# An antibody Fv against a HEAT repeat protein

The target, a HEAT repeat domain-containing protein from Cyanophyceae: MGCIITLGNLRNPKAAIPLAECALTYSIDVWQAMEIIRSLRKLPDSPEKETAFKMLLEHPSSVIRQEAATSLMK

The starting Fv: VH: EVQLVESGGGVVQPGGSLRLSCVASGFTFKDVSMNWVRQAPGKGLEWVAFVQKRVDLTYYAESVRGRFTISRDDSKNTVFLQMDSLRPEDTAIYYCAKRESDWEDGRLVTFLGHWGQGTLVTVSS VL: QSALTQPASVSGSPGQSITISCTGTSSDFLYNKQVSWYRQHPGEAPKAIIFDDSKRPSGISNRFSGSKFGNTASLTISGLQAEDEADYYCAARLSFFSTLFGGGTKVTVL

Co-folded model of the target and the binder:
Amino acid sequence: MGCIITLGNLRNPKAAIPLAECALTYSIDVWQAMEIIRSLRKLPDSPEKETAFKMLLEHPSSVIRQEAATSLMK
Amino acid sequence: EVQLVESGGGVVQPGGSLRLSCVASGFTFKDVSMNWVRQAPGKGLEWVAFVQKRVDLTYYAESVRGRFTISRDDSKNTVFLQMDSLRPEDTAIYYCAKRESDWEDGRLVTFLGHWGQGTLVTVSS
Amino acid sequence: QSALTQPASVSGSPGQSITISCTGTSSDFLYNKQVSWYRQHPGEAPKAIIFDDSKRPSGISNRFSGSKFGNTASLTISGLQAEDEADYYCAARLSFFSTLFGGGTKVTVL
Repeated sequence: MGCIITLGNLRNPKAAIPLAECALTYSIDVWQAMEIIRSLRKLPDSPEKETAFKMLLEHPSSVIRQEAATSLMK
Repeated sequence: EVQLVESGGGVVQPGGSLRLSCVASGFTFKDVSMNWVRQAPGKGLEWVAFVQKRVDLTYYAESVRGRFTISRDDSKNTVFLQMDSLRPEDTAIYYCAKRESDWEDGRLVTFLGHWGQGTLVTVSS
Repeated sequence: QSALTQPASVSGSPGQSITISCTGTSSDFLYNKQVSWYRQHPGEAPKAIIFDDSKRPSGISNRFSGSKFGNTASLTISGLQAEDEADYYCAARLSFFSTLFGGGTKVTVL
């Protein structure tokens, strides 16, 4: 719900943690969680972006956890 | 059996430092995120700090940010709280707590599932 | 001080049911937050009794039930026993990192 509105804040590093919170707090499907991953990847590199991917290492989907780990290695 | 044993509490003057330790057993420590929670005499519970499993992500309550540092040593099953620039309002019993995590309906569910018995920190002149 | 308000005390007789409320001080505060409940006997550490609004950790009696409607979470203790005399704290998960506790409720068994 609220996280969909937050997805519109591309390119602002402050959006990173709210986007990760959205994926972890609400019952969203893997497709929606992948949209959040893609949105995070577009953000400028920042401590907030790194934090967001670290949070997503605890996502219930192994696919999302793997995508987050990949993003942290880059 | 999960066990968490805090130590390192004591009496210190304002501006002083203490280092708390919490030794864990009965679970795979490296796979569990850890917290410190404190309780001032006659008062309620206040969350203090968080350290994530597997990675070095930490987070702090605003009341302690910049003065306290949480860390962990997975080889020793131990979480630490370095407390600097201590103030009288930091006087409390400090508990370490194990974060339990589960997945419910595609979302992350967490709570503080196991707690140590605490260690007393007294900051007074 | 806390954004969660609990009554200072609640009492009941053995065998009765009691309910402890936990209300956000601002409207809608609890709507999208996971609530957990912790029991603390005198001189002891807190123990988790409810998580994710209504779920019980392993080993917790089904006499304890939790619910959340709108901005109020509730803990109900049925079949009240002397050992239920303790302090009870609600807690809201504020974020991935942090937890906010209510002020606590002292339960007395008469």

## The site

The site spans helical residues I17, E21, L24, T25, T51, K54, M55, L57 and E58, plus loop residues Y26, S27, H59 and P60. CDR-H2 lies along K54, CDR-H3 reaches from L24 to P60, and CDR-L3 covers M55.

Binder residues are labelled VH or VL, and unlabelled ones are the target's. Numbering runs sequentially along each chain. Every structure and binding effect here is computed rather than measured. Each mutant is compared with the baseline, the best design so far.

## Contacts around S27 and E58

With VH G106M and VL F97Y, the binder is expected to bind less tightly. In the baseline, VH G106 grazes Y26 and I28, while VL F97 rests against T51 and M55. The mutant has no reliable pose. Added bulk in the loop or a hydroxyl beside the greasy M55 could be responsible.

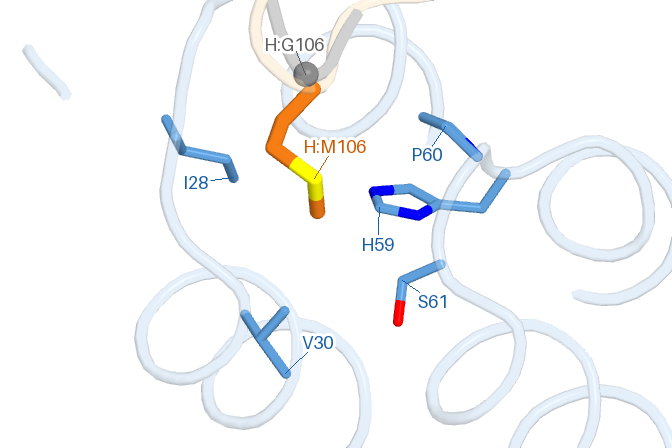
VH G106M near target I28, H59 and P60, with the old side chain gray, the new one orange and target residues blue. Here and below, any dashes link polar atoms that lie close in one sampled model; the text goes by what most predictions agree on, which may be fewer bonds.

VH D105G and VL R93H alter the binder next, and its predicted grip loosens sharply. VH D105 hydrogen bonds to S27 through its backbone, and VL R93 brushes T25. Glycine could keep that bond but makes the loop more flexible, while histidine shortens the reach of VL R93. With no dependable pose, the cause stays open.

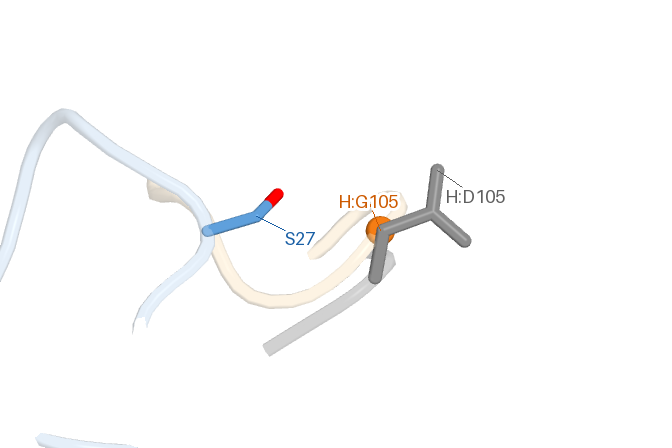
VH D105G beside target S27.

The model says VH Q52L with VH D105G weakens the interface. VH Q52 hydrogen bonds to E58 and the K54 backbone, whereas leucine can only lean against them. VH G105 keeps the backbone bond to S27, so the lost glutamine bonds are the likelier explanation, though neither change is tested alone.

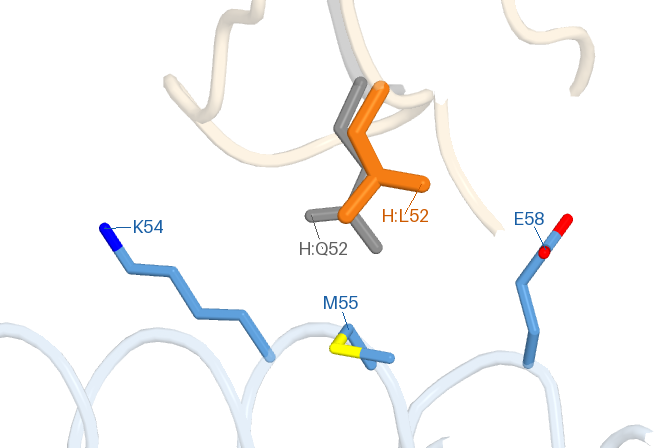
VH Q52L among target K54, M55 and E58.

Once VH K53D and VH V55P are made, the predicted interaction is undermined. VH K53 lies against E58 and VH V55 against K54, but the mutant cannot be placed with confidence. Aspartate may repel E58, and proline may distort CDR-H2.

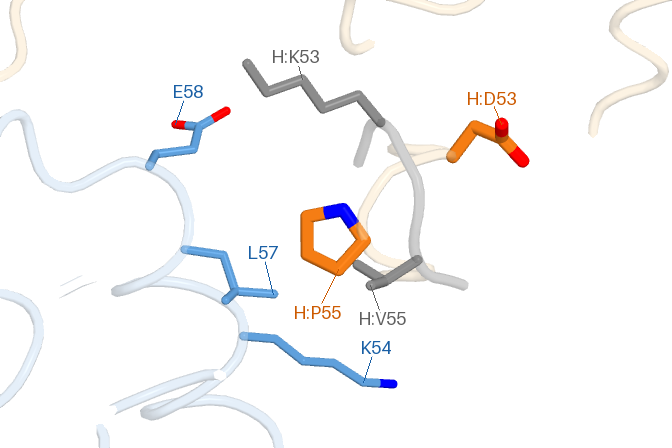
VH K53D and VH V55P near target K54, L57 and E58.

VH R99K and VL F97Y yield a far looser predicted binder. VH R99 forms a salt bridge with E58, and lysine keeps the charge but loses arginine's broad hydrogen-bonding tip. No convincing pose emerges, as with the earlier mutant carrying VL F97Y, so the tyrosine over T51 and M55 is also suspect.

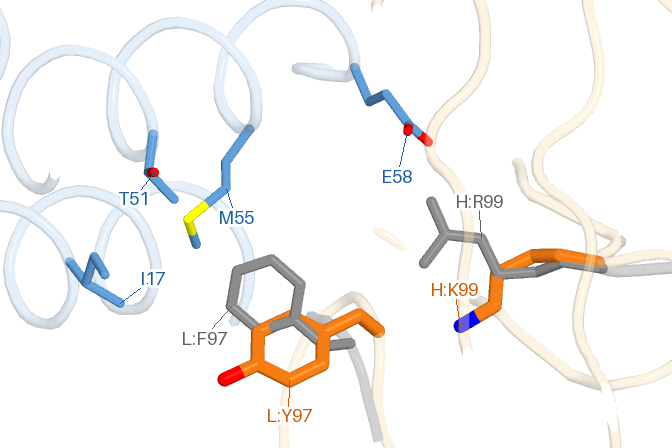
VH R99K and VL F97Y overlaid on the baseline pose, with target I17, T51, M55 and E58.

## The rim at Y26 and the patch around L24

With VH E100Q and VL N32H, the binder is expected to bind more tightly. VH position 100 has no lasting target contact before or after. VL N32 grazes Y26, and the histidine lightly touches T25 as well. Such faint contacts do not explain the gain, although removing a negative charge may suit a site containing E21 and E58. Both changes enter the baseline.

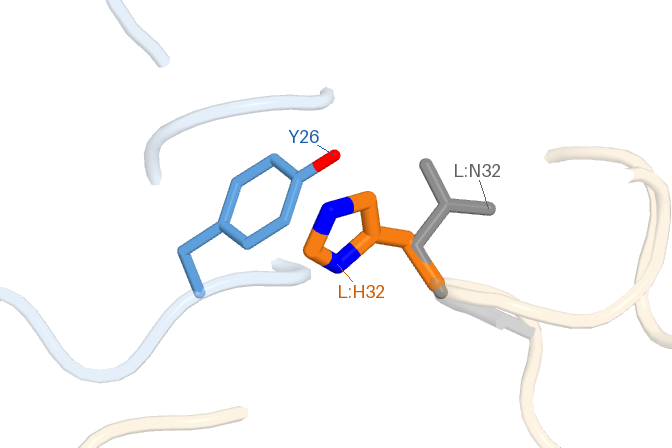
VL N32H beside target Y26.

Next come VH V55E and VH G106L, which loosen the modelled grip. VH position 55 trades its contact with K54 for one with L57, and the glutamate forms no salt bridge to the lysine. VH L106 extends the glycine's glancing contacts to I28, D29 and H59 but settles firmly on none. More light touches apparently do not add up to a better fit.

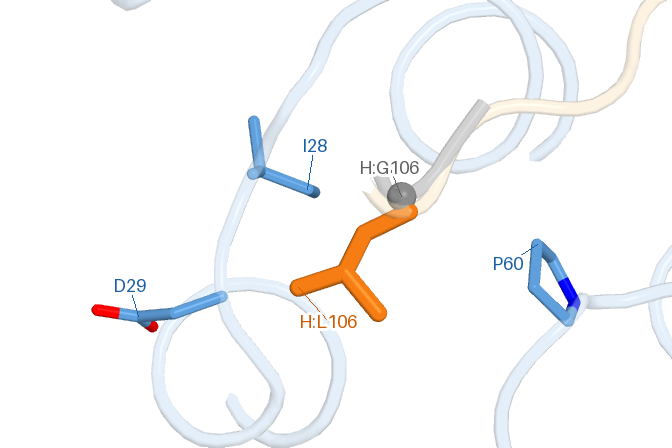
VH G106L near target I28, D29 and P60.

The model says VL S95M with VL F97W greatly weakens the interface. VL S95 only skims E21, while VL F97 covers T51 and M55. Both replacements are larger and may crowd CDR-L3 against the helices, but no trustworthy pose is available to confirm it.

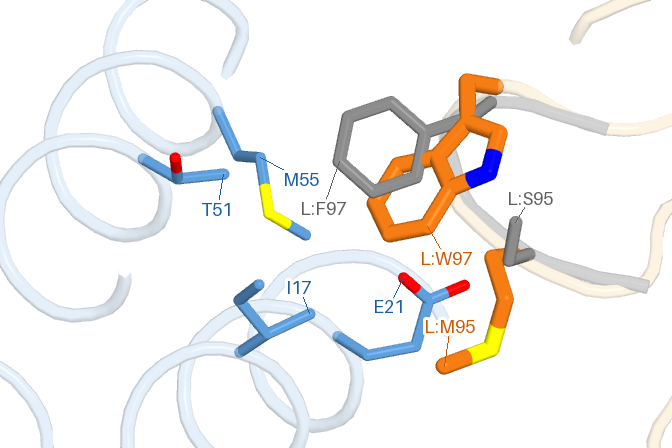
VL S95M and VL F97W overlaid on the baseline pose, with target I17, E21, T51 and M55.

Once VH R107Q and VH L108F are made, the computed interaction weakens. VH Q107 still rests on T25. VH F108 keeps the leucine's packing and backbone hydrogen bond with L24, and also reaches E58. Elsewhere, VL R93 gains a salt bridge to E21 and VH D105 loses its bond to S27. This mixed exchange gives no clear cause, though phenylalanine offers the E58 carboxylate no conventional hydrogen bond.

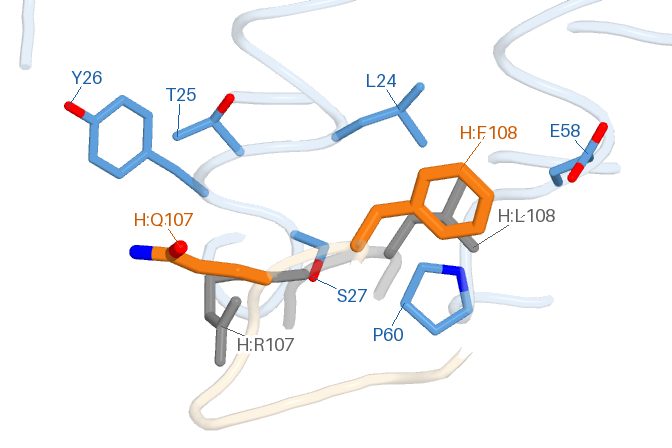
VH R107Q and VH L108F near target L24, T25, S27 and E58.

## The K54 helix and the P60 loop

VH L57F and VH D105S yield a much looser binder in the prediction. VH L57 fits against T51 and K54, where a rigid ring may be too big. Serine could in principle retain the VH D105 backbone bond to S27, but the mutant's pose is too uncertain to tell.

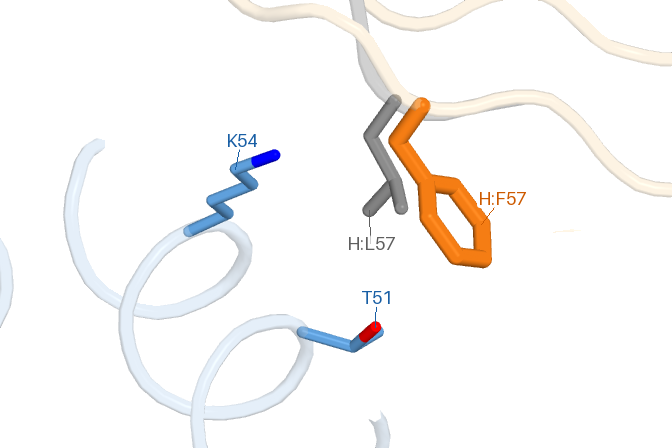
VH L57F beside target T51 and K54.

With VH L57F and VH L108W, the binder is expected to bind far less tightly. The two leucines pack against T51 and K54, and against L24, respectively. Tryptophan may overfill the space by L24. Since both mutants carrying VH L57F lack a credible pose, that change could also be the cause.

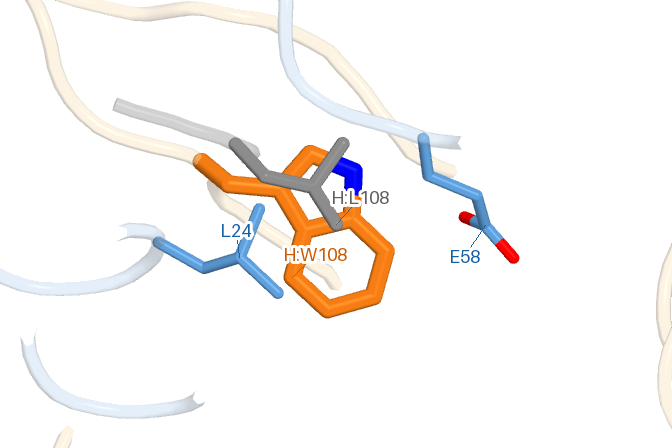
VH L108W near target L24 and E58.

The binder is altered by VH W103H and VL F96I, and its predicted grip loosens. VH W103 hydrogen bonds to the E58 backbone and lies on H59, P60 and R65, while histidine keeps only P60. VL I96 retains the backbone bond to E21 and the contact with M55, but loses L24 and E58. New polar contacts, from VL H32 to Y26 and from VL R93 to E21 and T25, seem not to make up for the smaller side chains.

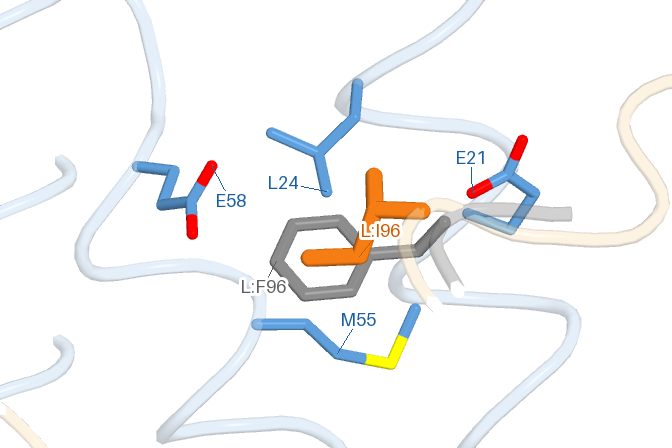
VL F96I among target E21, L24, M55 and E58.

The model says VH S33R with VH D105T severely weakens the interface. VH S33 lightly touches E58, so arginine offers a complementary charge, but it may find no room beside VH R99. Threonine adds branching where VH D105 bonds to S27. Without a reliable pose, these effects cannot be separated.

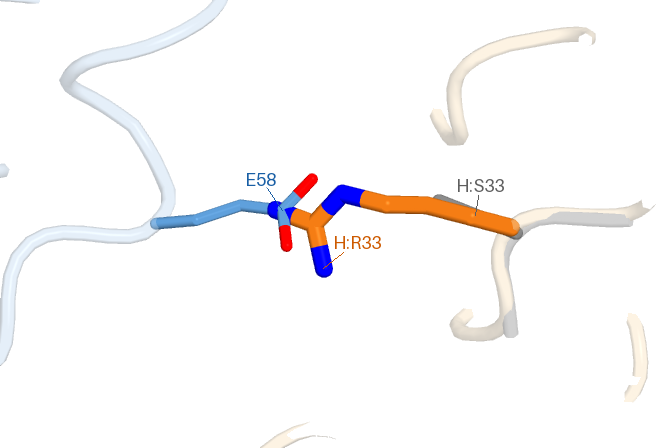
VH S33R overlaid on the baseline pose beside target E58.

Once VH W103H and VH L108H are made, the predicted interaction is strengthened. VH H103 again keeps only P60. VH H108 preserves the packing and backbone bond with L24, and now both touches and hydrogen bonds to E58. VL H32 also gains a bond to Y26.

Histidine at VH 108 plausibly suits a spot between a greasy side chain and a carboxylate, supplying a donor that phenylalanine lacks in a smaller ring than tryptophan's. The earlier VH W103H mutant also gave up VL F96, which stays here. Neither histidine is tested alone, and both join the baseline.

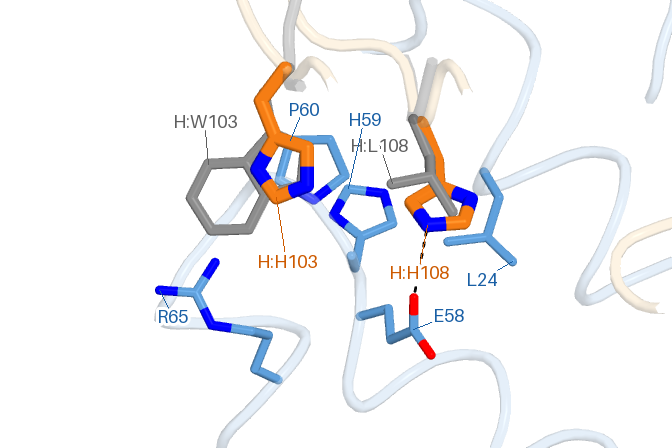
VH W103H and VH L108H among target L24, E58, H59, P60 and R65.

VH L57I and VL F96L yield a far looser modelled binder, with no well-defined pose. Isoleucine shifts the side-chain branch where VH L57 meets T51 and K54. Leucine removes the VL F96 ring that spans L24, M55 and E58. Staying hydrophobic appears insufficient when the shape changes.

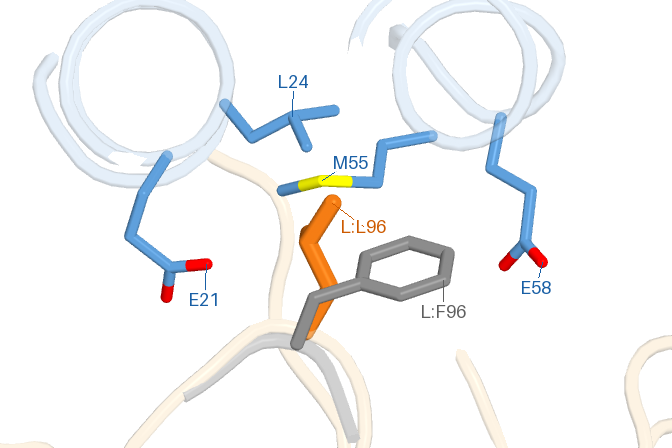
VL F96L overlaid on the baseline pose among target E21, L24, M55 and E58.

## What the target wants

The best design carries VH E100Q, VH W103H, VH L108H and VL N32H: VH: EVQLVESGGGVVQPGGSLRLSCVASGFTFKDVSMNWVRQAPGKGLEWVAFVQKRVDLTYYAESVRGRFTISRDDSKNTVFLQMDSLRPEDTAIYYCAKRQSDHEDGRHVTFLGHWGQGTLVTVSS VL: QSALTQPASVSGSPGQSITISCTGTSSDFLYHKQVSWYRQHPGEAPKAIIFDDSKRPSGISNRFSGSKFGNTASLTISGLQAEDEADYYCAARLSFFSTLFGGGTKVTVL

It is predicted to bind far better than the start, with moderate confidence in the modelled interface.

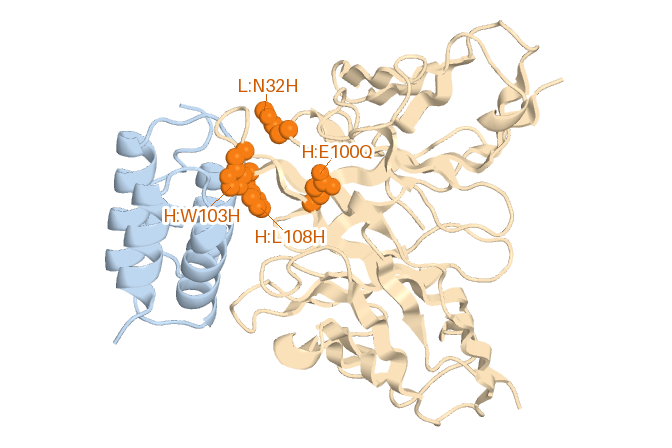
The final complex, with the target pale blue, the binder pale orange and changed side chains as orange spheres.

The predictions favor surrounding E58 with hydrogen-bond donors and positive charge: VH Q52, VH R99 and VH H108, with VH K53 alongside. They also favor closely fitted hydrophobic side chains, namely phenylalanines at VL 96 and 97 over M55, and VH V55 and VH L57 against K54. The backbones of VH H108 and VL F96 anchor to L24 and E21. Around the rim, VL H32 bonds to Y26, VL R93 pairs with E21, VH R107 lies along T25 to S27, and VH H103 covers P60.

The predictions argue against acidic replacements in CDR-H2, extra bulk at VH 33, VH 106 or VL 95, and reshaping VH L57 or either CDR-L3 phenylalanine. Every mutant replacing VH D105 also fares worse. Because all changes come in pairs, these preferences remain inferences about each position.